# Designing a minibinder against a FidL-like protein

The target is a FidL-like protein from Enterobacteriaceae.

Target sequence: MTRDEQILPSTLCITKKNKTGTVALSGTWQQGNRESKSIRRNIEYTWIENYDTAHLTSKKVNKFEIMDQVDDDRLAQLIPDFYVFPEKSVSYNILKQGKHAFILSIGNRAIMHCAR

Starting binder: DDEREELREMLAMQINTLRELMEHAREVRRKAREGEISPEEARRQLRELRQIMKYAIKIILSLLEEIAN

Predicted complex (target, then binder):
């Protein structure tokens, strides 16, 4: 399972009542013990909620080159296309849904920490 | 409660992001003053940093609004 490549991602999202939102993706891509590159992207998205599931569709991906040196094709091999390209979708379960905040997950694994 | 504490943690992360961006901007300005990069390249980098800061500020304001209810 372990290659020399890994990503240590952090995602934080803000949702709006008009079914849009922004997720801030940051982290590091690391290859072995030798090379590390930063990741910094803001993804603007639309979303819909069906019961306990959120379906998010990317609309604009803002890659910030001064803080993000990872090629799009390389990153897309490691994380969903939603974070890399516009008009791509992901589906997550909604956990710990409260008035002000919730978690988007795959099973029990938290993926995004979101505020309303 | 746990929800508001989570919001405060998210806020702290984003404030730290803003601090890091300001440090980057200072370094870009220093490099331009010392001739390590051209004025044109410095303007390009500062424009990009300002865009990231704009998003960070929007997120911070949204988090503060939610904390305040």
């Amino acid at each position: 399972m372990t290659r020399d490549e890994q990503i240590l991602p952090s995602t934080l999202c803000i949702t709006k009542k008009n079914k849009t939102g922004t997720v801030a993706l940051s982290g590091t891509w690391q290859q072995g013990n030798r090379e590390s590159k930063s990741i910094r992207r803001n993804i603007e998205y639309t979303w819909i909620e069906n019961y306990d599931t959120a379906h998010l569709t990317s609309k604009k991906v803002n890659k910030f080159e001064i803080m993000d040196q990872v090629d799009d094709d390389r990153l897309a091999q490691l994380i969903p296309d939603f974070y890399v390209f516009p008009e791509k979708s992901v589906s997550y379960n909604i956990l710990k849904q409260g008035k002000h905040a919730f978690i988007l997950s795959i099973g029990n694994r938290a993926i995004m920490h979101c505020a309303r | 409660d746990d929800e508001r504490e989570e919001l405060r943690e998210m806020l702290a992360m984003q404030i730290n992001t803003l601090r890091e961006l300001m440090e980057h901007a200072r370094e870009v300005r220093r490099k331009a003053r010392e001739g390590e990069i051209s004025p044109e390249e410095a303007r390009r980098q500062l424009r990009e940093l300002r865009q990231i800061m704009k998003y960070a500020i929007k997120i911070i304001l949204s988090l503060l609004e939610e904390i305040a209810n």

All structures and binding outcomes here are computed by a model; none has been measured.

## 1. I52F/S62D/E66Y

Q: Could I52F/S62D/E66Y cost the starting binder some of its grip on the target?

A: No, the predicted grip tightens greatly. All three swaps lie in helix 2. I52 rests on the target's F64 and M67, whereas the larger F52 spreads across its R41, N42, N62, K63 and F64. D62 turns serine's hydrogen bond with target K16 into a salt bridge. Y66 gives up a hydrogen bond to target H100 but lays its ring against H100, A115 and R116. Broader packing and paired charges plausibly help, though this design cannot divide the credit. It becomes the template, the best design so far and the base for further swaps.

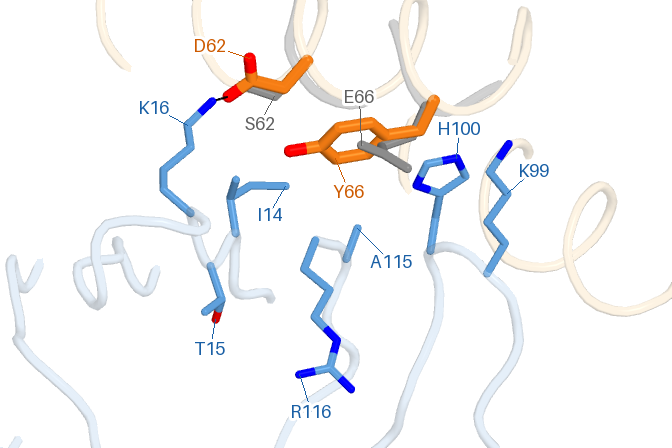
E66Y and S62D near target K16, H100, A115 and R116, with old side chains in gray, new ones in orange and target residues in blue. Each close-up shows one of several predicted models, with close polar atoms joined by dashes; the text counts only contacts that most of the models share.

## 2. E48Q/Y55T

Q: Can you say whether E48Q/Y55T raises binding?

A: It does, according to the prediction. In helix 2, Q48 still leans on target F64 and E65, while its backbone hydrogen bonds shift from the target's E65 and I66 to K63 and E65. Removing a negative charge beside E65 may ease repulsion. T55 only grazes the target, giving up tyrosine's packing on target N42 and N62 and its hydrogen bond to N62, so those contacts seem dispensable. Both swaps enter the template.

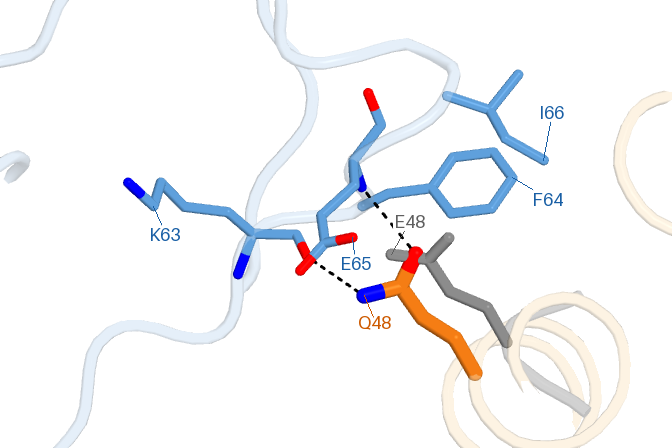
E48Q beside target K63, F64, E65 and I66.

## 3. Q48D/Y66R

Q: I'm curious: does Q48D/Y66R leave the target bound more firmly than the template does?

A: No, far less firmly in the model, which finds no reliable placement for the binder. Aspartate shortens the binder's side chain at 48 and returns a negative charge near target E65. Arginine at 66 replaces a ring with a positive charge near target R116. Either could be responsible, and the template stays.

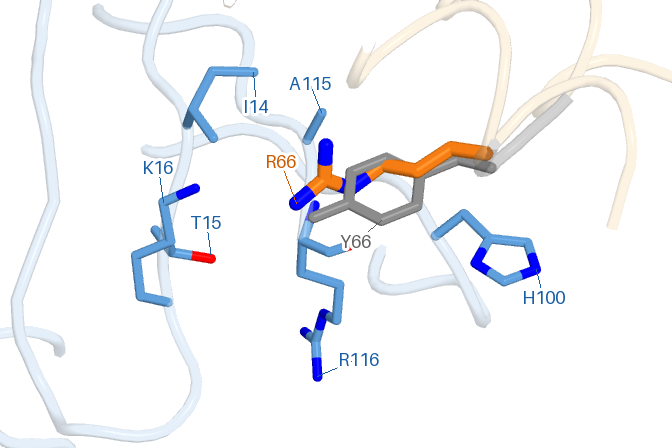
Y66R near target H100, A115 and R116.

## 4. Y66S

Q: What is the expected affinity change for Y66S?

A: A large decrease. Serine still touches target H100 and gains a hydrogen bond to the backbone of R116, but loses tyrosine's packing on A115 and R116. The binder's N69 also loses its backbone hydrogen bond to target K99. A small polar group apparently cannot replace the ring's broad surface, so Y66 stays.

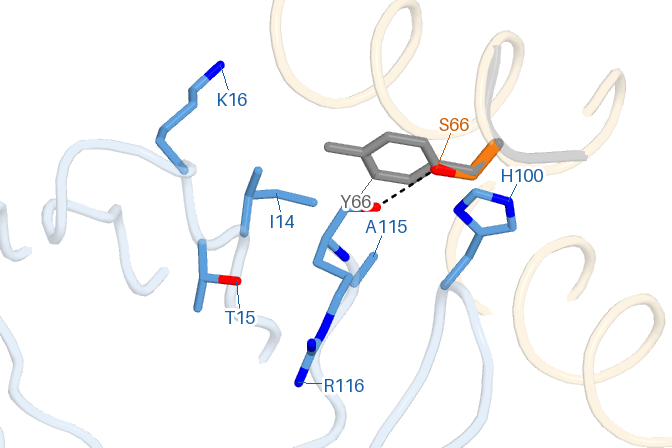
Y66S near target H100, A115 and R116.

## 5. Q14A/N69Q

Q: Could Q14A/N69Q weaken the binder's hold?

A: Yes, the modelled hold loosens. In helix 1, Q14 only brushes target L12 and A24, and alanine brushes L12 alone. At the binder's tail, Q69 hydrogen-bonds to target H100, replacing N69's backbone bond to K99. These modest changes do not clearly explain the decline. Neither swap is kept.

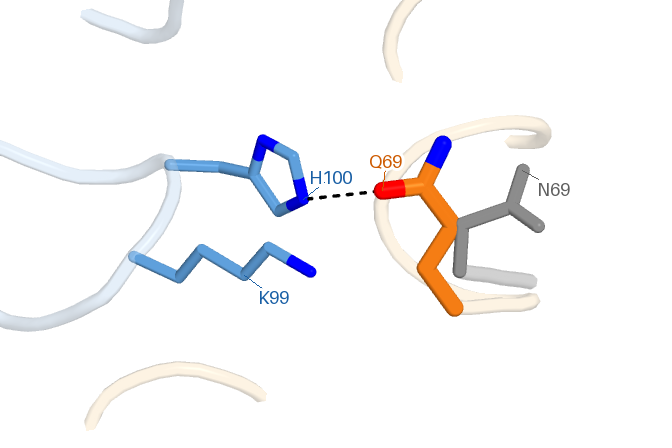
N69Q beside target K99 and H100.

## 6. L7M/E20W/H24L

Q: Does L7M/E20W/H24L raise binding?

A: It doesn't; predicted binding falls sharply, and the binder's position becomes uncertain. In the template's helix 1, L7 touches target A101, E20 forms a salt bridge with R40, and H24 rests against F64 and M67. Tryptophan cannot keep that charge pair, which is one possible cause among three simultaneous changes. The template is unchanged.

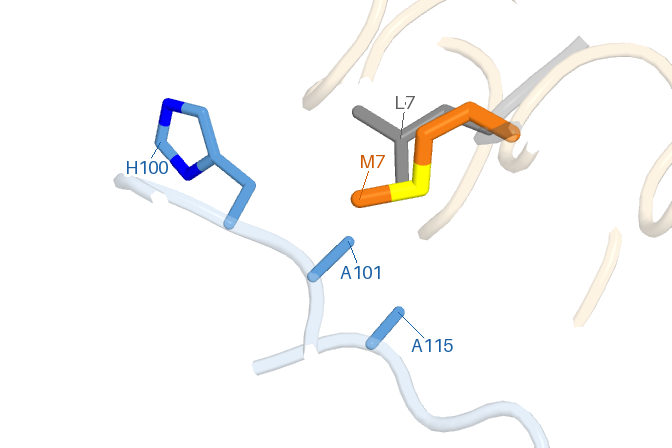
L7M near target H100, A101 and A115.

## 7. E3S/M10L/Q48E

Q: I'd appreciate your insight: is the target held more firmly with E3S/M10L/Q48E?

A: No, much less firmly by prediction, with no trustworthy arrangement of the complex. In helix 1 of the template, E3 lies along the target's G98 to A101 and hydrogen-bonds to that backbone, while M10 nestles against target L12, H113, C114 and A115. Serine has less reach, leucine a different shape, and E48 restores a negative charge near target E65. Any of these might hurt, and all are dropped.

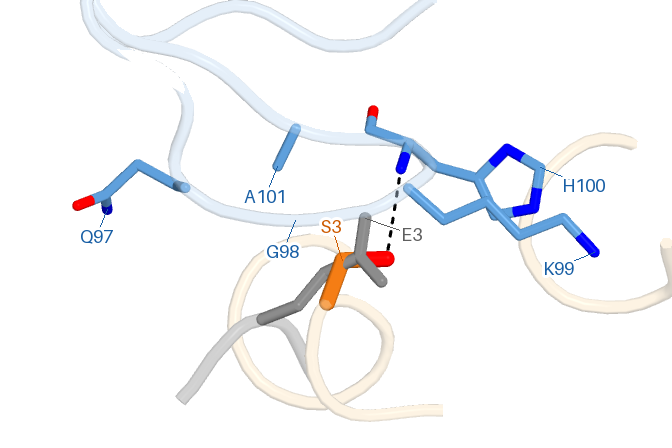
E3S beside target residues Q97 to A101.

## 8. Y66E

Q: How is affinity expected to change with Y66E?

A: It drops steeply. Restoring the original glutamate recovers the hydrogen bond to target H100 but gives up the packing on H100, A115 and R116. Nearby, the binder's E3 and N69 lose contacts with target K99, and L7 leaves target A101. As with serine, the ring's absence seems costly, perhaps because it steadies this whole end of the interface. The template keeps Y66.

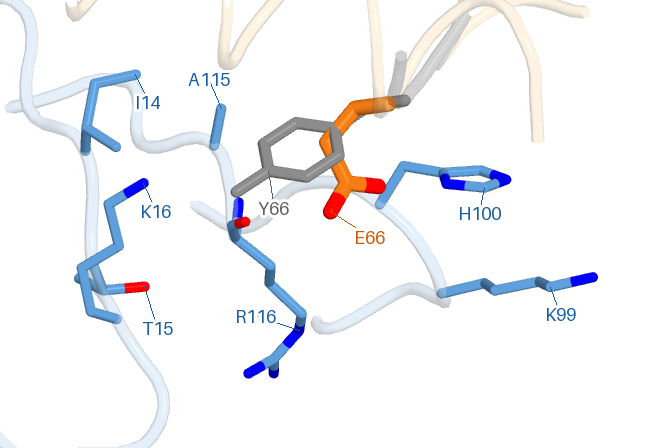
Y66E near target K99, H100, A115 and R116.

## 9. E20S/F52Y

Q: Could E20S/F52Y cost the binder some grip?

A: Yes, the computed grip loosens greatly. S20 loses the salt bridge to target R40 and scarcely reaches R40 or M67. Y52 hydrogen-bonds to the backbone of target K63 and still touches K63 and F64, but abandons R41, N42 and N62. The new bond seems poor compensation, although the two effects are mixed here. Neither swap carries forward.

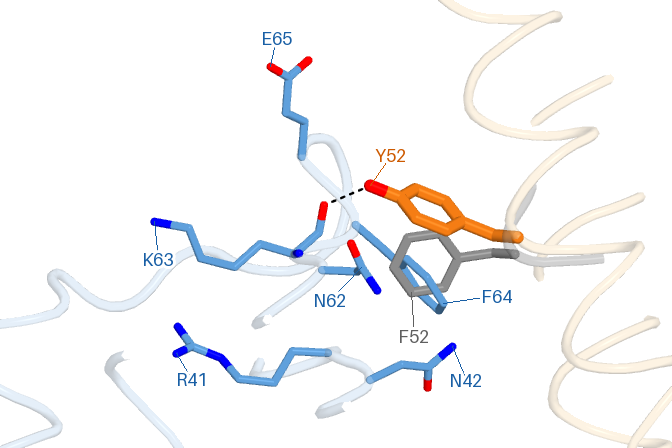
F52Y among target R41, N42, N62, K63 and F64.

## 10. I59Y/N69W

Q: Can you say whether I59Y/N69W improves binding?

A: It doesn't; modelled binding is far weaker. In helix 2, I59 packs against target I14, whereas tyrosine moves to C13 and T22 and hydrogen-bonds to the T22 backbone. The binder's L63 also leaves I14. W69 packs on and hydrogen-bonds to target H100, replacing the backbone bond to K99. Uncovering the hydrophobic I14 may outweigh the new contacts. The template stays.

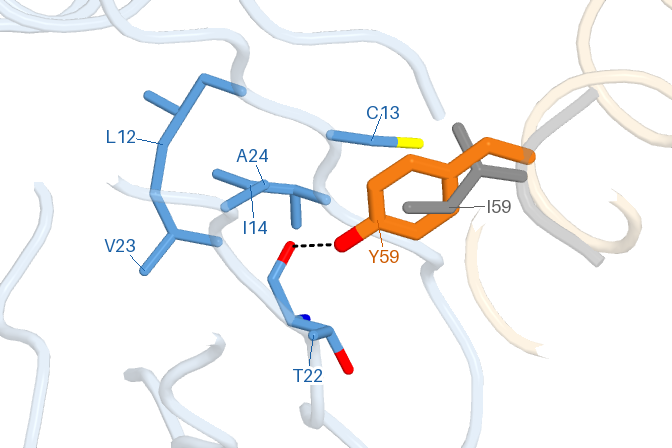
I59Y near target C13, I14 and T22.

## 11. E3R/E20Q

Q: I wonder, does E3R/E20Q hold the target more firmly than the template?

A: No, far less firmly in the prediction, which settles on no dependable binding position. R3 reverses the charge of a residue that hydrogen-bonds to the target backbone at K99, H100 and A101. Q20 removes the charge that pairs with target R40. Either acid may be needed, and the template retains both.

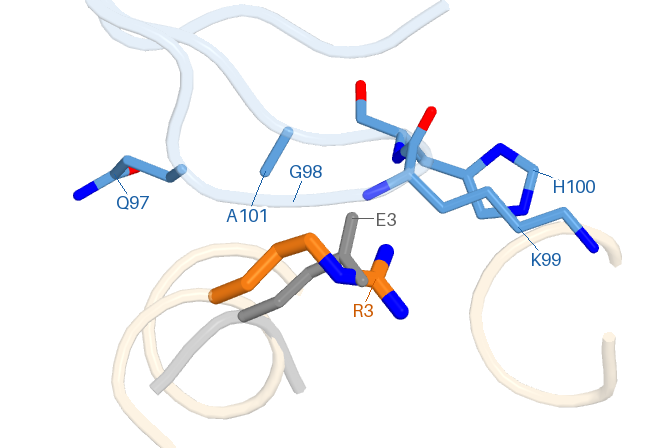
E3R beside target Q97 to A101, with the variant overlaid on the template's pose.

## 12. L49A

Q: What affinity change is expected from L49A?

A: An increase. This helix 2 position touches target F64 as either leucine or alanine, while the binder's H24 shifts from target M67 to I66. The smaller side chain may let the helices settle better around F64, though the contacts alone do not establish why. A49 joins the template.

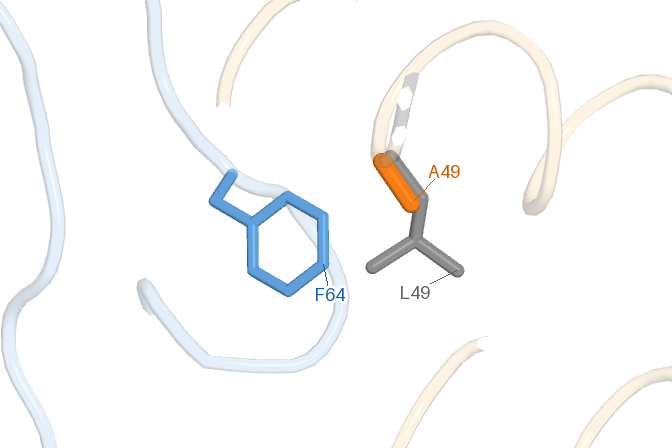
L49A beside target F64.

## 13. Q14L/I59L

Q: Could Q14L/I59L loosen the binder's grip?

A: Yes, the predicted grip loosens considerably. L14 packs against target L12, which glutamine only skims. L59 keeps isoleucine's contact with target I14 but trades L12 for T22. The binder's Y66 also gains a hydrogen bond to the backbone of target T15. These contacts offer no clear reason for so large a loss. Both swaps are discarded.

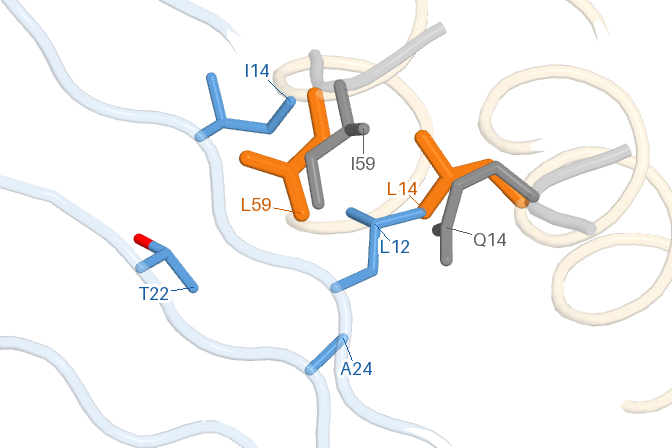
I59L and Q14L near target L12, I14, T22 and A24.

## 14. E3D/D62L

Q: Does E3D/D62L strengthen binding?

A: It doesn't; computed binding weakens greatly. D3 preserves glutamate's contacts along target G98 to A101. L62, however, forfeits the salt bridge with target K16 and hardly touches I14, and the binder's E6 loses its hydrogen bond and packing with target H113. The lost polar contacts are plausible causes, though neither swap is tested alone. The template stands.

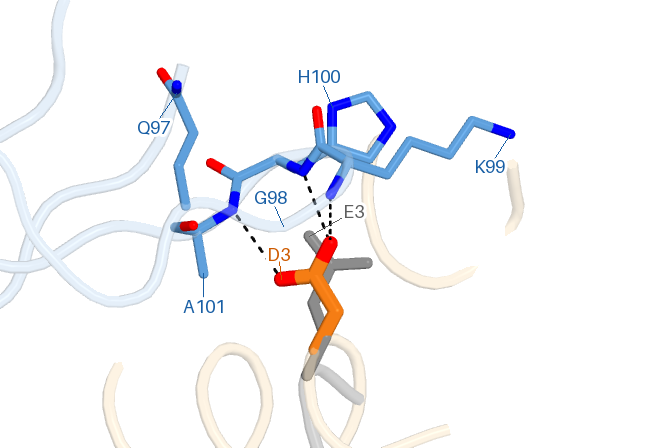
E3D beside target residues Q97 to A101.

## 15. F52Y

Q: I'm curious whether F52Y by itself leaves the target more firmly bound. Does it?

A: No, it is predicted to be bound much less firmly, and the binder has no well-defined position. The only addition is a hydroxyl on the ring that packs against target R41, N42, N62, K63 and F64. Together with design 9, this suggests that the site poorly accommodates the extra length or polarity. F52 stays.

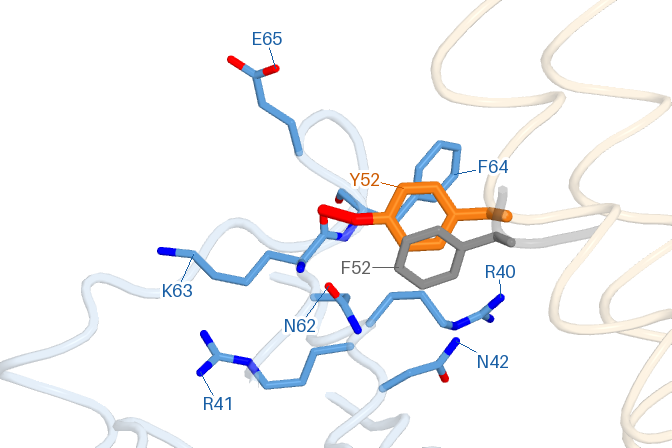
F52Y among target R40, R41, N42, N62, K63 and F64.

## 16. E6A/L21F/D62N

Q: What is the expected effect of E6A/L21F/D62N on affinity?

A: A large decrease. In helix 1, A6 loses the hydrogen bond and packing with target H113 and only grazes Q97, while F21 adds target M67 to leucine's contact with F64. Asparagine at binder position 62 gives up the salt bridge to target K16, and the binder's K58 now sits near that like charge. The binder's L63 and N69 also lose their contacts with target I14 and K99. Poorer charge matching may contribute. None of the swaps is kept.

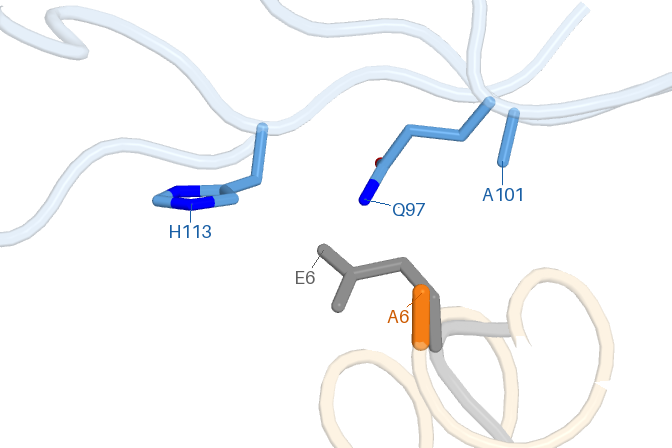
E6A near target Q97, A101 and H113.

## 17. Q45F/I59R

Q: Could Q45F/I59R cost the binder some of its hold?

A: No, the modelled hold tightens. In helix 2, Q45 has no consistent partner, whereas F45 packs against target I66. R59 gives up target L12 but keeps I14, adds A24, and hydrogen-bonds to T22 and N42. Arginine's long stem can cover a hydrophobic surface while its tip reaches polar groups, which may suit this mixed patch. The gain belongs to the pair, and both enter the template.

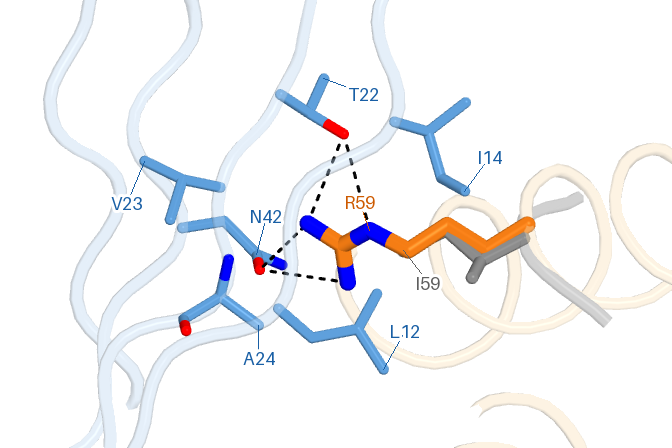
I59R near target I14, T22, A24 and N42.

## What this target wants from a binder

The best design is design 17, which carries Q45F/E48Q/L49A/I52F/Y55T/I59R/S62D/E66Y. It is predicted to bind far better than the starting binder, with a confidently modelled interface.

Final binder: DDEREELREMLAMQINTLRELMEHAREVRRKAREGEISPEEARRFLRQARQFMKTAIKRILDLLEYIAN

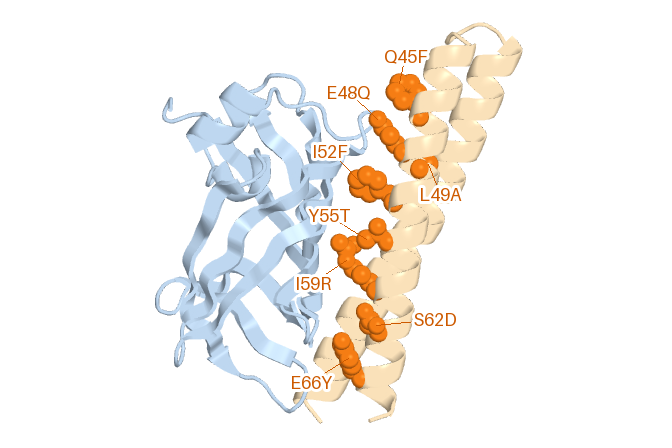
The final complex, with the target in pale blue, the binder in pale orange and the side chains that differ from the start as orange spheres.

Single swaps give the clearest evidence. The predictions favor phenylalanine over tyrosine at binder position 52, against the target's R41, N42 and N62 to F64. They favor tyrosine over serine or glutamate at 66, against target H100, A115 and R116. At 49, beside target F64, they prefer a small alanine to leucine.

Combined swaps give more tentative guidance. In helix 2, the predictions favor an acidic D62 facing target K16, a neutral Q48 beside E65, an aromatic F45 on I66, and an R59 that covers I14 while reaching T22 and N42. Threonine suffices at 55. In helix 1, the favored designs keep E3 against the target backbone at K99 to A101, E6 at H113, E20 at R40, and M10 packed on L12, C114 and A115.

The predictions argue against removing those acids, placing a negative charge at binder position 48, or trading broad ring packing for a new hydrogen bond.